# Mutating a minibinder against an acyl carrier protein

The target is an acyl carrier protein from Lysinibacillus.

Target sequence: MDIREYVLTSLQEKHEIEKLENLDELNYVEEGYVDSFGLVQFVFDLEEQFNITFSDEEMMSKDFQIVGKLIQLIEDKLSNL

Starting binder sequence: MSERVRRRLKYVAIFLEIMKDYGGDVREELERFIEEFSKIADPEEQELVDILWRILDETGDNAEEILERLLRAAQ

Structure prediction before any mutation:
């Protein structure tokens, strides 16, 4: 499954995402698209779907909360195999 | 405690701290997490639910104490 498609689909299940320019720049945590339960489940679902593991530093980074940066991080992890 | 449960405890602590930084109530968020997670937890994950309820029962409304207990439990 396409990484971008999976990420966006997962977030839309929590909230309706209006069509926005620059969805890649959306901070999905600050904008309230997830609560703590949703975020934990989202991250575990990503790790299982793509067979990757996020480090503590990666998860604590502001970049993790931004859609485009999160997608890039997943892509980078899959490329470093 | 299984490694999967330990990892989830750590993730819960990290993400509750993030929500606190956005103005969230740590105790309220944790209670909501437990209620939602218990609906879908498998038998191994039920251990996580039990640990989280114990932390809430043993702590007051002190967000820093809750977060510290979560991190300690994840070690």
């Amino acid at each position: 499954m396409d990484i971008r498609e999976y990420v966006l689909t997962s977030l839309q299940e929590k909230h309706e995402i209006e069509k926005l320019e620059n969805l890649d720049e959306l901070n999905y945590v600050e904008e309230g698209y997830v609560d703590s339960f949703g975020l934990v489940q989202f991250v575990f679902d990503l790790e299982e779907q793509f067979n990757i593991t996020f480090s503590d530093e990666e998860m604590m980074s502001k970049d993790f909360q931004i859609v485009g940066k999160l997608i890039q991080l997943i892509e980078d992890k899959l490329s470093n195999l | 405690m299984s490694e999967r449960v330990r990892r989830r405890l750590k993730y819960v602590a990290i993400f509750l701290e993030i929500m606190k930084d956005y103005g969230g109530d740590v105790r309220e968020e944790l209670e909501r997490f437990i209620e939602e997670f218990s609906k879908i937890a498998d038998p191994e994950e039920q251990e996580l639910v039990d640990i989280l309820w114990r932390i809430l029962d043993e702590t007051g409304d002190n967000a820093e104490e809750i977060l510290e207990r979560l991190l300690r439990a994840a070690q």

Nothing here is measured in a laboratory: every structure and every outcome is a computational prediction.

1. What happens when E36K reverses a charge on helix 2 of the starting binder? Result: Predicted binding is stronger. Both side chains lie against target F37, but lysine adds a salt bridge to target D35. The gain probably comes from placing a positive charge beside an acidic residue while keeping the nonpolar contact. This variant becomes the running best.

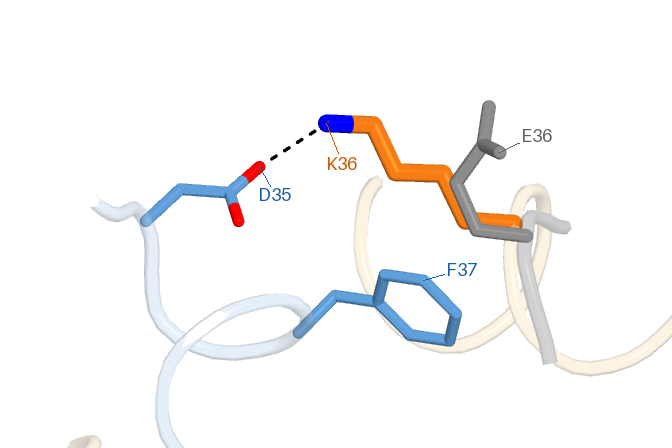
E36K beside target D35 and F37, with the old side chain gray, the new one orange and target residues blue. These views use one predicted model apiece and draw its polar contacts as dashes; the text follows the consensus of the predictions, so the two can differ.

2. How does Y22L, on binder helix 1, compare with the running best? Result: It ranks about level and is not kept. Leucine gives up tyrosine's hydrogen bonds to target N27 and Q65 but still rests on target V29 and E30. This suggests that packing matters more here than those bonds do.

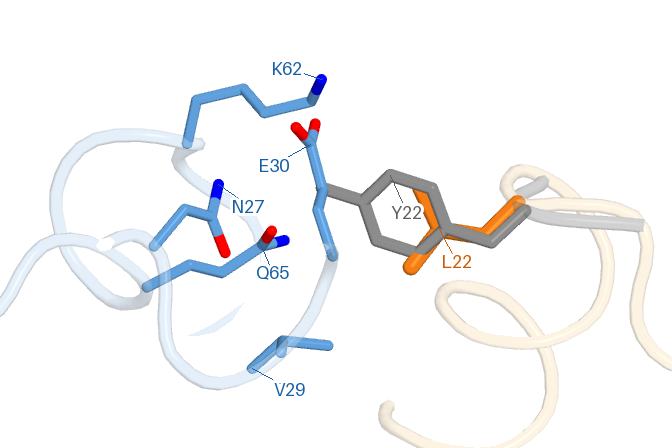
Y22L with target N27, V29, E30, K62 and Q65.

3. What do K10R on helix 1 and K36Y and I40V on helix 2 do together? Result: The modelled interaction gets much weaker. Binder R10 retains the salt bridge to target D56, though not the packing. Tyrosine still touches target F37 but cannot form a salt bridge with target D35, and the shorter valine loses its hold on that phenylalanine. Any of these losses could contribute, and none of the mutations is kept.

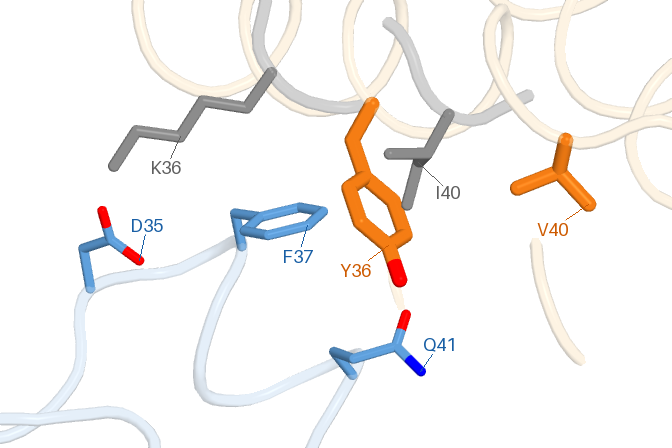
K36Y and I40V near target D35, F37 and Q41.

4. What is the effect of putting a charge on helix 1 with Y22K? Result: Predicted affinity decreases, so tyrosine stays. Lysine makes a hydrogen bond to the backbone of target V29 in place of all the tyrosine's contacts, and binder M19 also loses touch with that valine. Since leucine is tolerated, the likely cost is the missing packing on target V29 and E30.

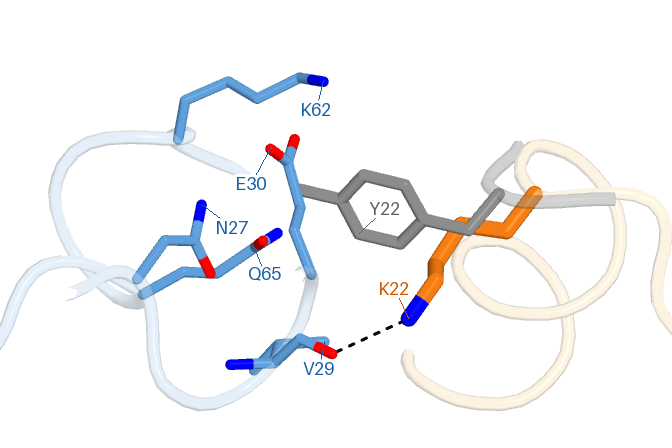
Y22K among target N27, V29, E30, K62 and Q65.

5. How does the binder fare with M19Y on helix 1? Result: Predicted binding is essentially unchanged, and methionine is retained. Tyrosine covers target V29, D35 and S36 as methionine does, and adds hydrogen bonds to the backbone of target V34 and D35. Meanwhile binder E29 settles against target S36 and near the negative target D35, where repulsion may offset the new bonds.

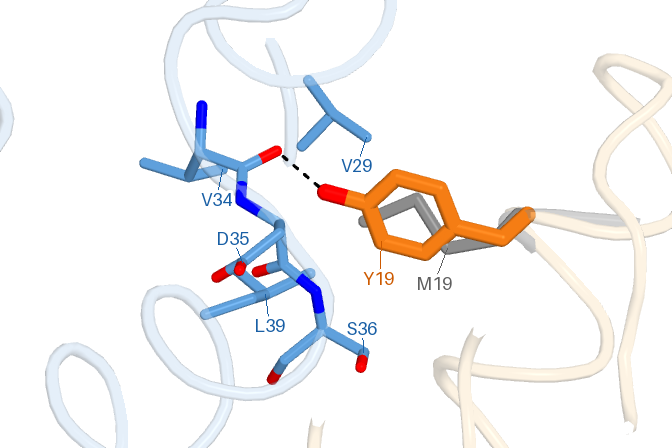
M19Y alongside target V29, V34, D35, S36 and L39.

6. What follows from combining R8E and I18T on helix 1 with F33W on helix 2? Result: The variant scores far below the running best and is dropped. Beforehand, binder R8 lies on target F44, binder I18 grazes target V29, M59 and Q65, and binder F33 meets target S36, F37 and V40. Afterwards the binder cannot be placed reliably, so there are no new contacts to interpret, and this variant alone cannot apportion the loss.

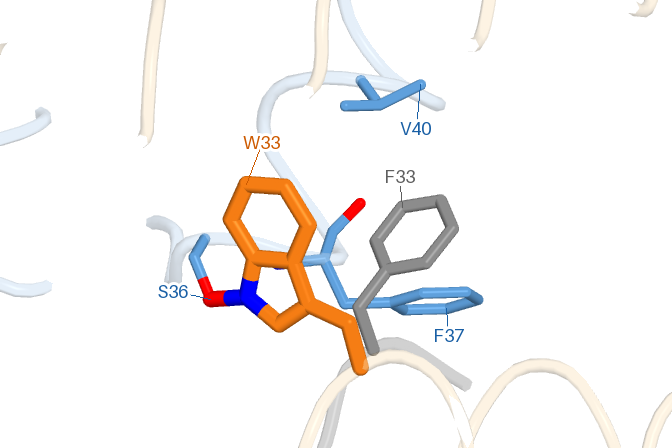
F33W, one of the combined mutations, with target S36, F37 and V40.

7. What does F33R do by itself? Result: Predicted affinity decreases sharply, and phenylalanine stays. The original ring sits against target S36, F37 and V40, whereas the arginine variant yields no dependable arrangement of the complex. A flexible, charged side chain is probably a poor match for this largely hydrophobic patch.

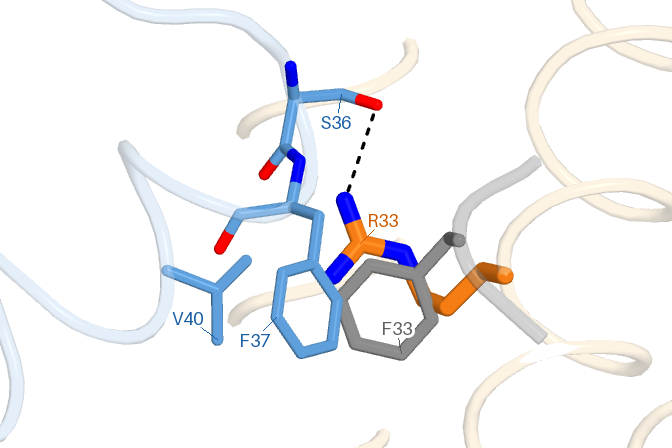
F33R shown with target S36, F37 and V40.

8. How does F33W, with its larger ring, perform alone? Result: It ranks far lower and is discarded. Tryptophan reaches target F37 and V40 but not S36. Elsewhere, binder M19 loses target V29 and D35, and binder I40 loses target F37. The extra bulk appears to disturb neighbouring contacts, and it could account for much of the loss in variant 6.

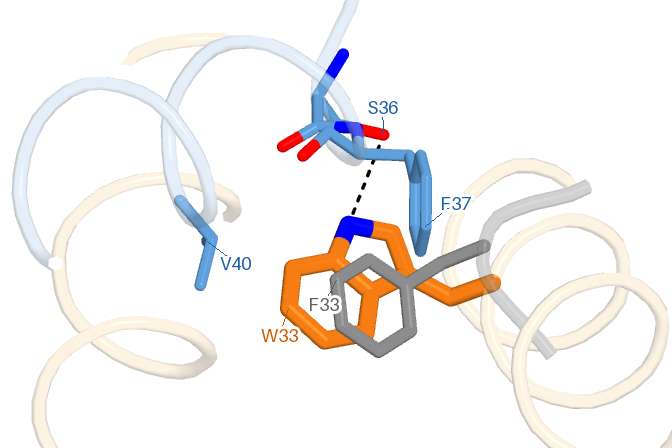
F33W next to target S36, F37 and V40.

9. What comes of the charge reversal R7E on helix 1? Result: The modelled interaction holds about steady, and the mutation is not adopted. Arginine leans on target F44 and forms a salt bridge with target E47. Glutamate loses both and puts a like charge near that acid, so the contacts do not explain why it is tolerated.

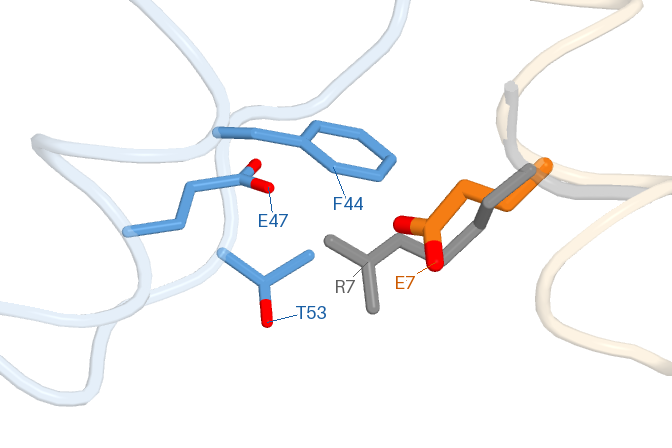
R7E near target F44, E47 and T53.

10. What if the same position becomes hydrophobic, through R7I? Result: Predicted affinity hardly moves, and arginine remains. Isoleucine only brushes target F44 and has no charge to pair with target E47. Together with R7E, this implies that the salt bridge contributes little, perhaps because water competes for both charges.

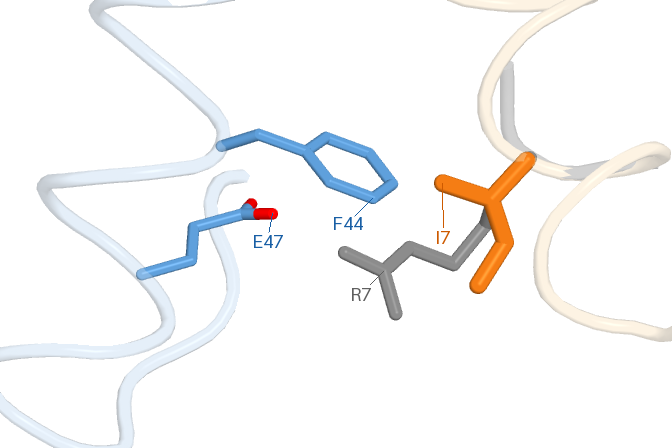
R7I with target F44 and E47.

11. How do R8I, V12L and Y22L, all on helix 1, act together? Result: The variant scores above the running best and replaces it, carrying all three mutations forward. Binder I8 takes over arginine's contact with target F44, and binder L12 skims target S36 as well as V40, which valine already grazes. Binder L22 keeps target V29 and E30 without tyrosine's hydrogen bonds. Nearby contacts shift too, with target S36 now against binder E29 instead of binder M19. Y22L is neutral alone, so a better nonpolar fit at position 8 or 12 is plausible, but neither mutation is isolated.

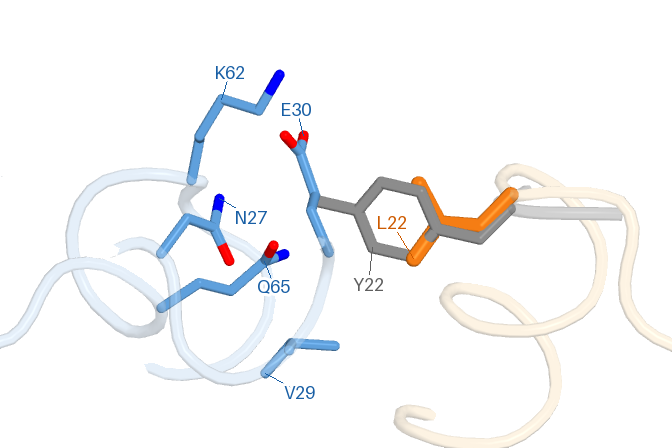
Y22L, one of the combined mutations, with target N27, V29, E30, K62 and Q65.

12. What happens with Y11W and F15T on helix 1 plus I40S on helix 2? Result: Predicted binding is much weaker, and the set is rejected. Tryptophan keeps target V43 and M59 but trades target F44 and E47 for L39 and F64. Threonine touches only target S36, where phenylalanine spans target L39, V40, V43 and M59, and serine lets go of target F37. Lost hydrophobic coverage is a likely cause, though no single mutation can be blamed.

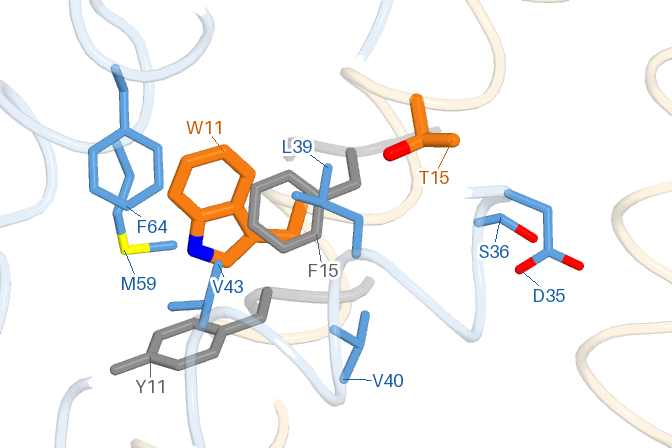
Y11W and F15T amid target D35, S36, L39, V40, V43, M59 and F64.

13. What is the effect of removing just a hydroxyl group, with Y11F? Result: The modelled interaction gets weaker, so tyrosine stays. The hydrogen bond to target E47 disappears, and the ring leaves target F44 and E47 for L39 and F64, as tryptophan does. Binder F15 also loses target V40 and V43, and gains such as a salt bridge from binder R6 to target D56 do not compensate. The hydroxyl seems to hold the ring where both aromatic residues can pack well.

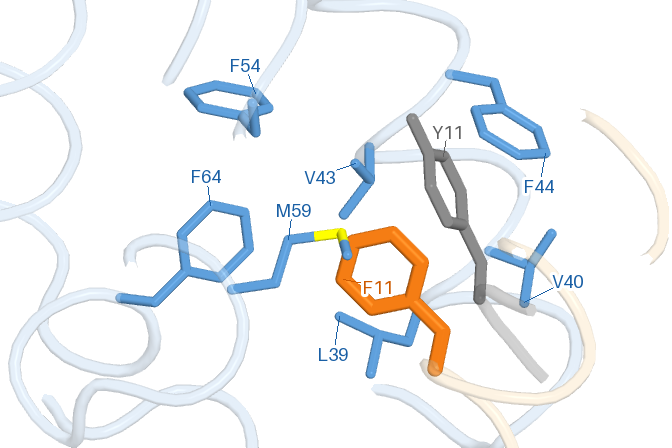
Y11F with target L39, V40, V43, F44, F54, M59 and F64.

14. How does shortening a helix 1 side chain with I18V turn out? Result: Predicted affinity increases, making this the running best. Like isoleucine, valine makes only glancing contact with target V29, M59 and Q65, and it also grazes target M60. Binder F15 now reaches target F64, and binder E29 no longer sits close to the like charge of target D35. The smaller residue may let the binder seat more snugly.

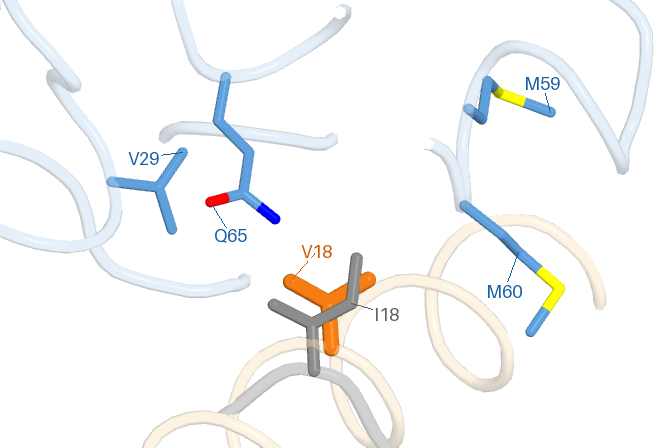
I18V facing target V29, M59, M60 and Q65.

15. What do K10R and M19Y on helix 1 do alongside E29Q on helix 2? Result: The variant scores on a par with the running best and is not kept. Arginine preserves the salt bridge to target D56, and tyrosine again bonds to the backbone of target V34 and D35. Glutamine keeps glutamate's hydrogen bonds to target S36 and adds further contact there. The extra bonds bring no evident gain, possibly because they replace bonds to water.

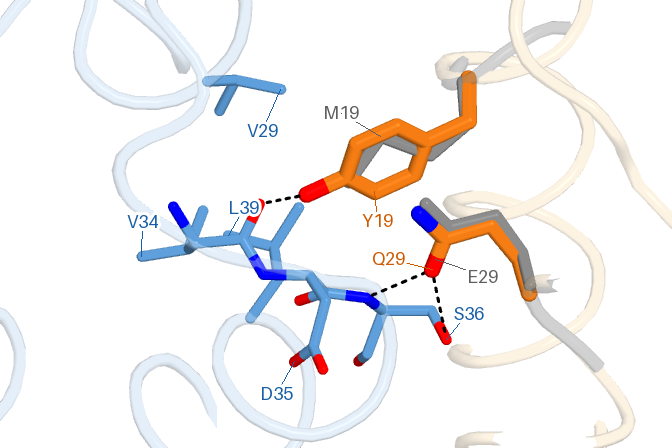
M19Y and E29Q beside target V29, V34, D35, S36 and L39.

16. What does L67I on helix 4 change? Result: Predicted binding stays about the same, and leucine is retained. Neither side chain has a consistent contact with the target, which fits a neutral swap away from the interface. Binder R32 loses its packing against target D35 at no apparent cost.

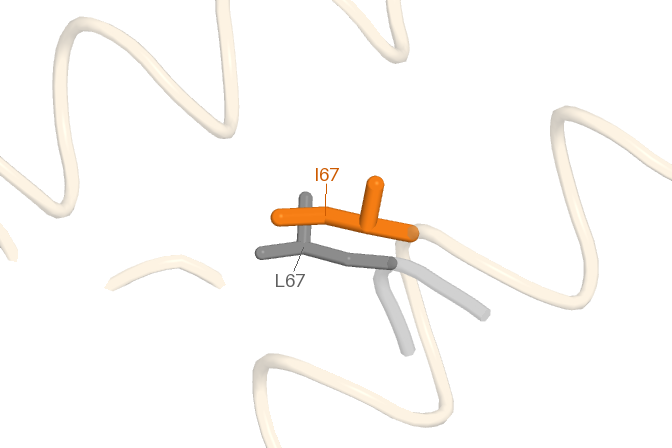
L67I, with no target residue near enough to be drawn.

17. How does the binder respond to a longer side chain on helix 1, from V18M? Result: The variant ranks lower, so valine stays. Methionine presses on target V29 and Q65, which valine only skims, but binder F15 loses target F64 and binder M19 exchanges target V29 for S36. With valine ahead of both isoleucine and methionine, extra bulk here seems to come at its neighbours' expense.

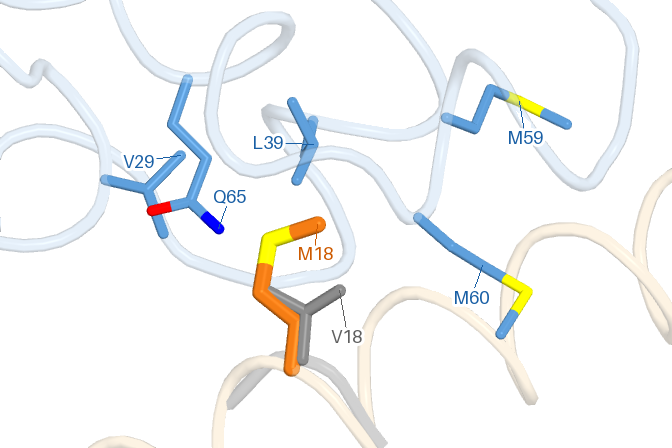
V18M among target V29, L39, M59, M60 and Q65.

18. What does K10R on helix 1 do in isolation? Result: Predicted affinity is little changed, and lysine remains. Arginine gives up the packing on target D56 but keeps the salt bridge, so either positive residue appears to serve. This points to K36Y, I40V or both as the source of the loss in variant 3, although the rest of the binder has since changed.

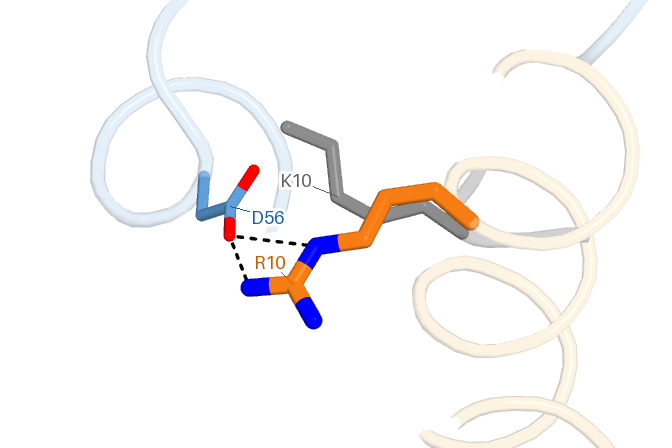
K10R opposite target D56.

19. What happens when I14Y adds an aromatic ring to helix 1? Result: The modelled interaction gets far weaker, and isoleucine stays. Tyrosine keeps target M59 and M60, loses target D56, and forms hydrogen bonds to target Q65 and the M60 backbone. However, binder Y11 stops packing against target E47, and binder F15 comes away from target V40 and V43. The large ring probably displaces contacts worth more than those it adds.

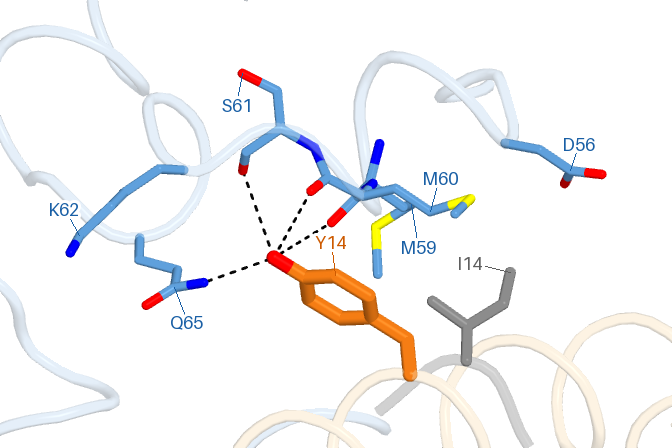
I14Y with target D56, M59, M60, S61, K62 and Q65.

The best design overall is variant 14, which carries R8I, V12L, I18V, Y22L and E36K. It ranks far higher than the starting binder, and its interface is predicted with confidence.

Final binder sequence: MSERVRRILKYLAIFLEVMKDLGGDVREELERFIEKFSKIADPEEQELVDILWRILDETGDNAEEILERLLRAAQ

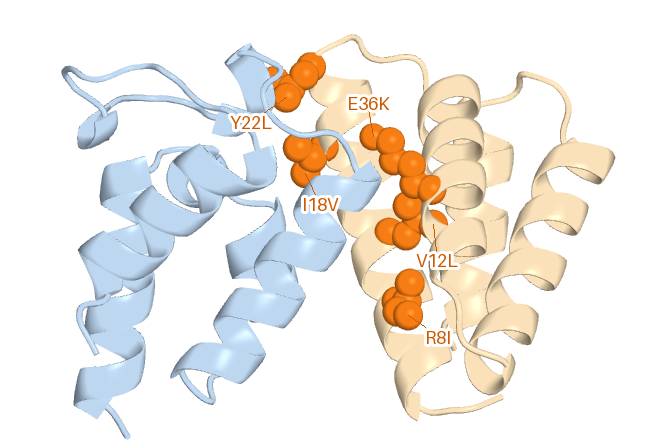
The final complex, with the target pale blue, the binder pale orange and side chains that differ from the start as orange spheres.

Against this target, the predictions favor a closely fitted aromatic core. Binder Y11 lies on target V43, F44 and M59 and bonds to target E47, and it does better than phenylalanine there. Binder F33 covers target F37 and V40, where neither tryptophan nor arginine can stand in. Binder F15 spans target L39, V40, V43, M59 and F64, and binder I40 meets target F37. Both look important, though they are only mutated in combinations.

Around that core, the predictions favor modest nonpolar side chains on the binder: isoleucine at 14, valine at 18, and the set of I8, L12 and L22. Position 22 also accepts tyrosine, but lysine does worse. Lysine is favored at binder position 36, beside target D35, while lysine or arginine at 10 pairs with target D56. Binder positions 7, 19 and 29 tolerate the replacements tried.

The changes to avoid are extra bulk at binder positions 14, 18 and 33, a positive charge at 22 or 33, and loss of the Y11 hydroxyl. Added hydrogen bonds do not by themselves increase predicted affinity, least of all when they come with disturbed packing in the core.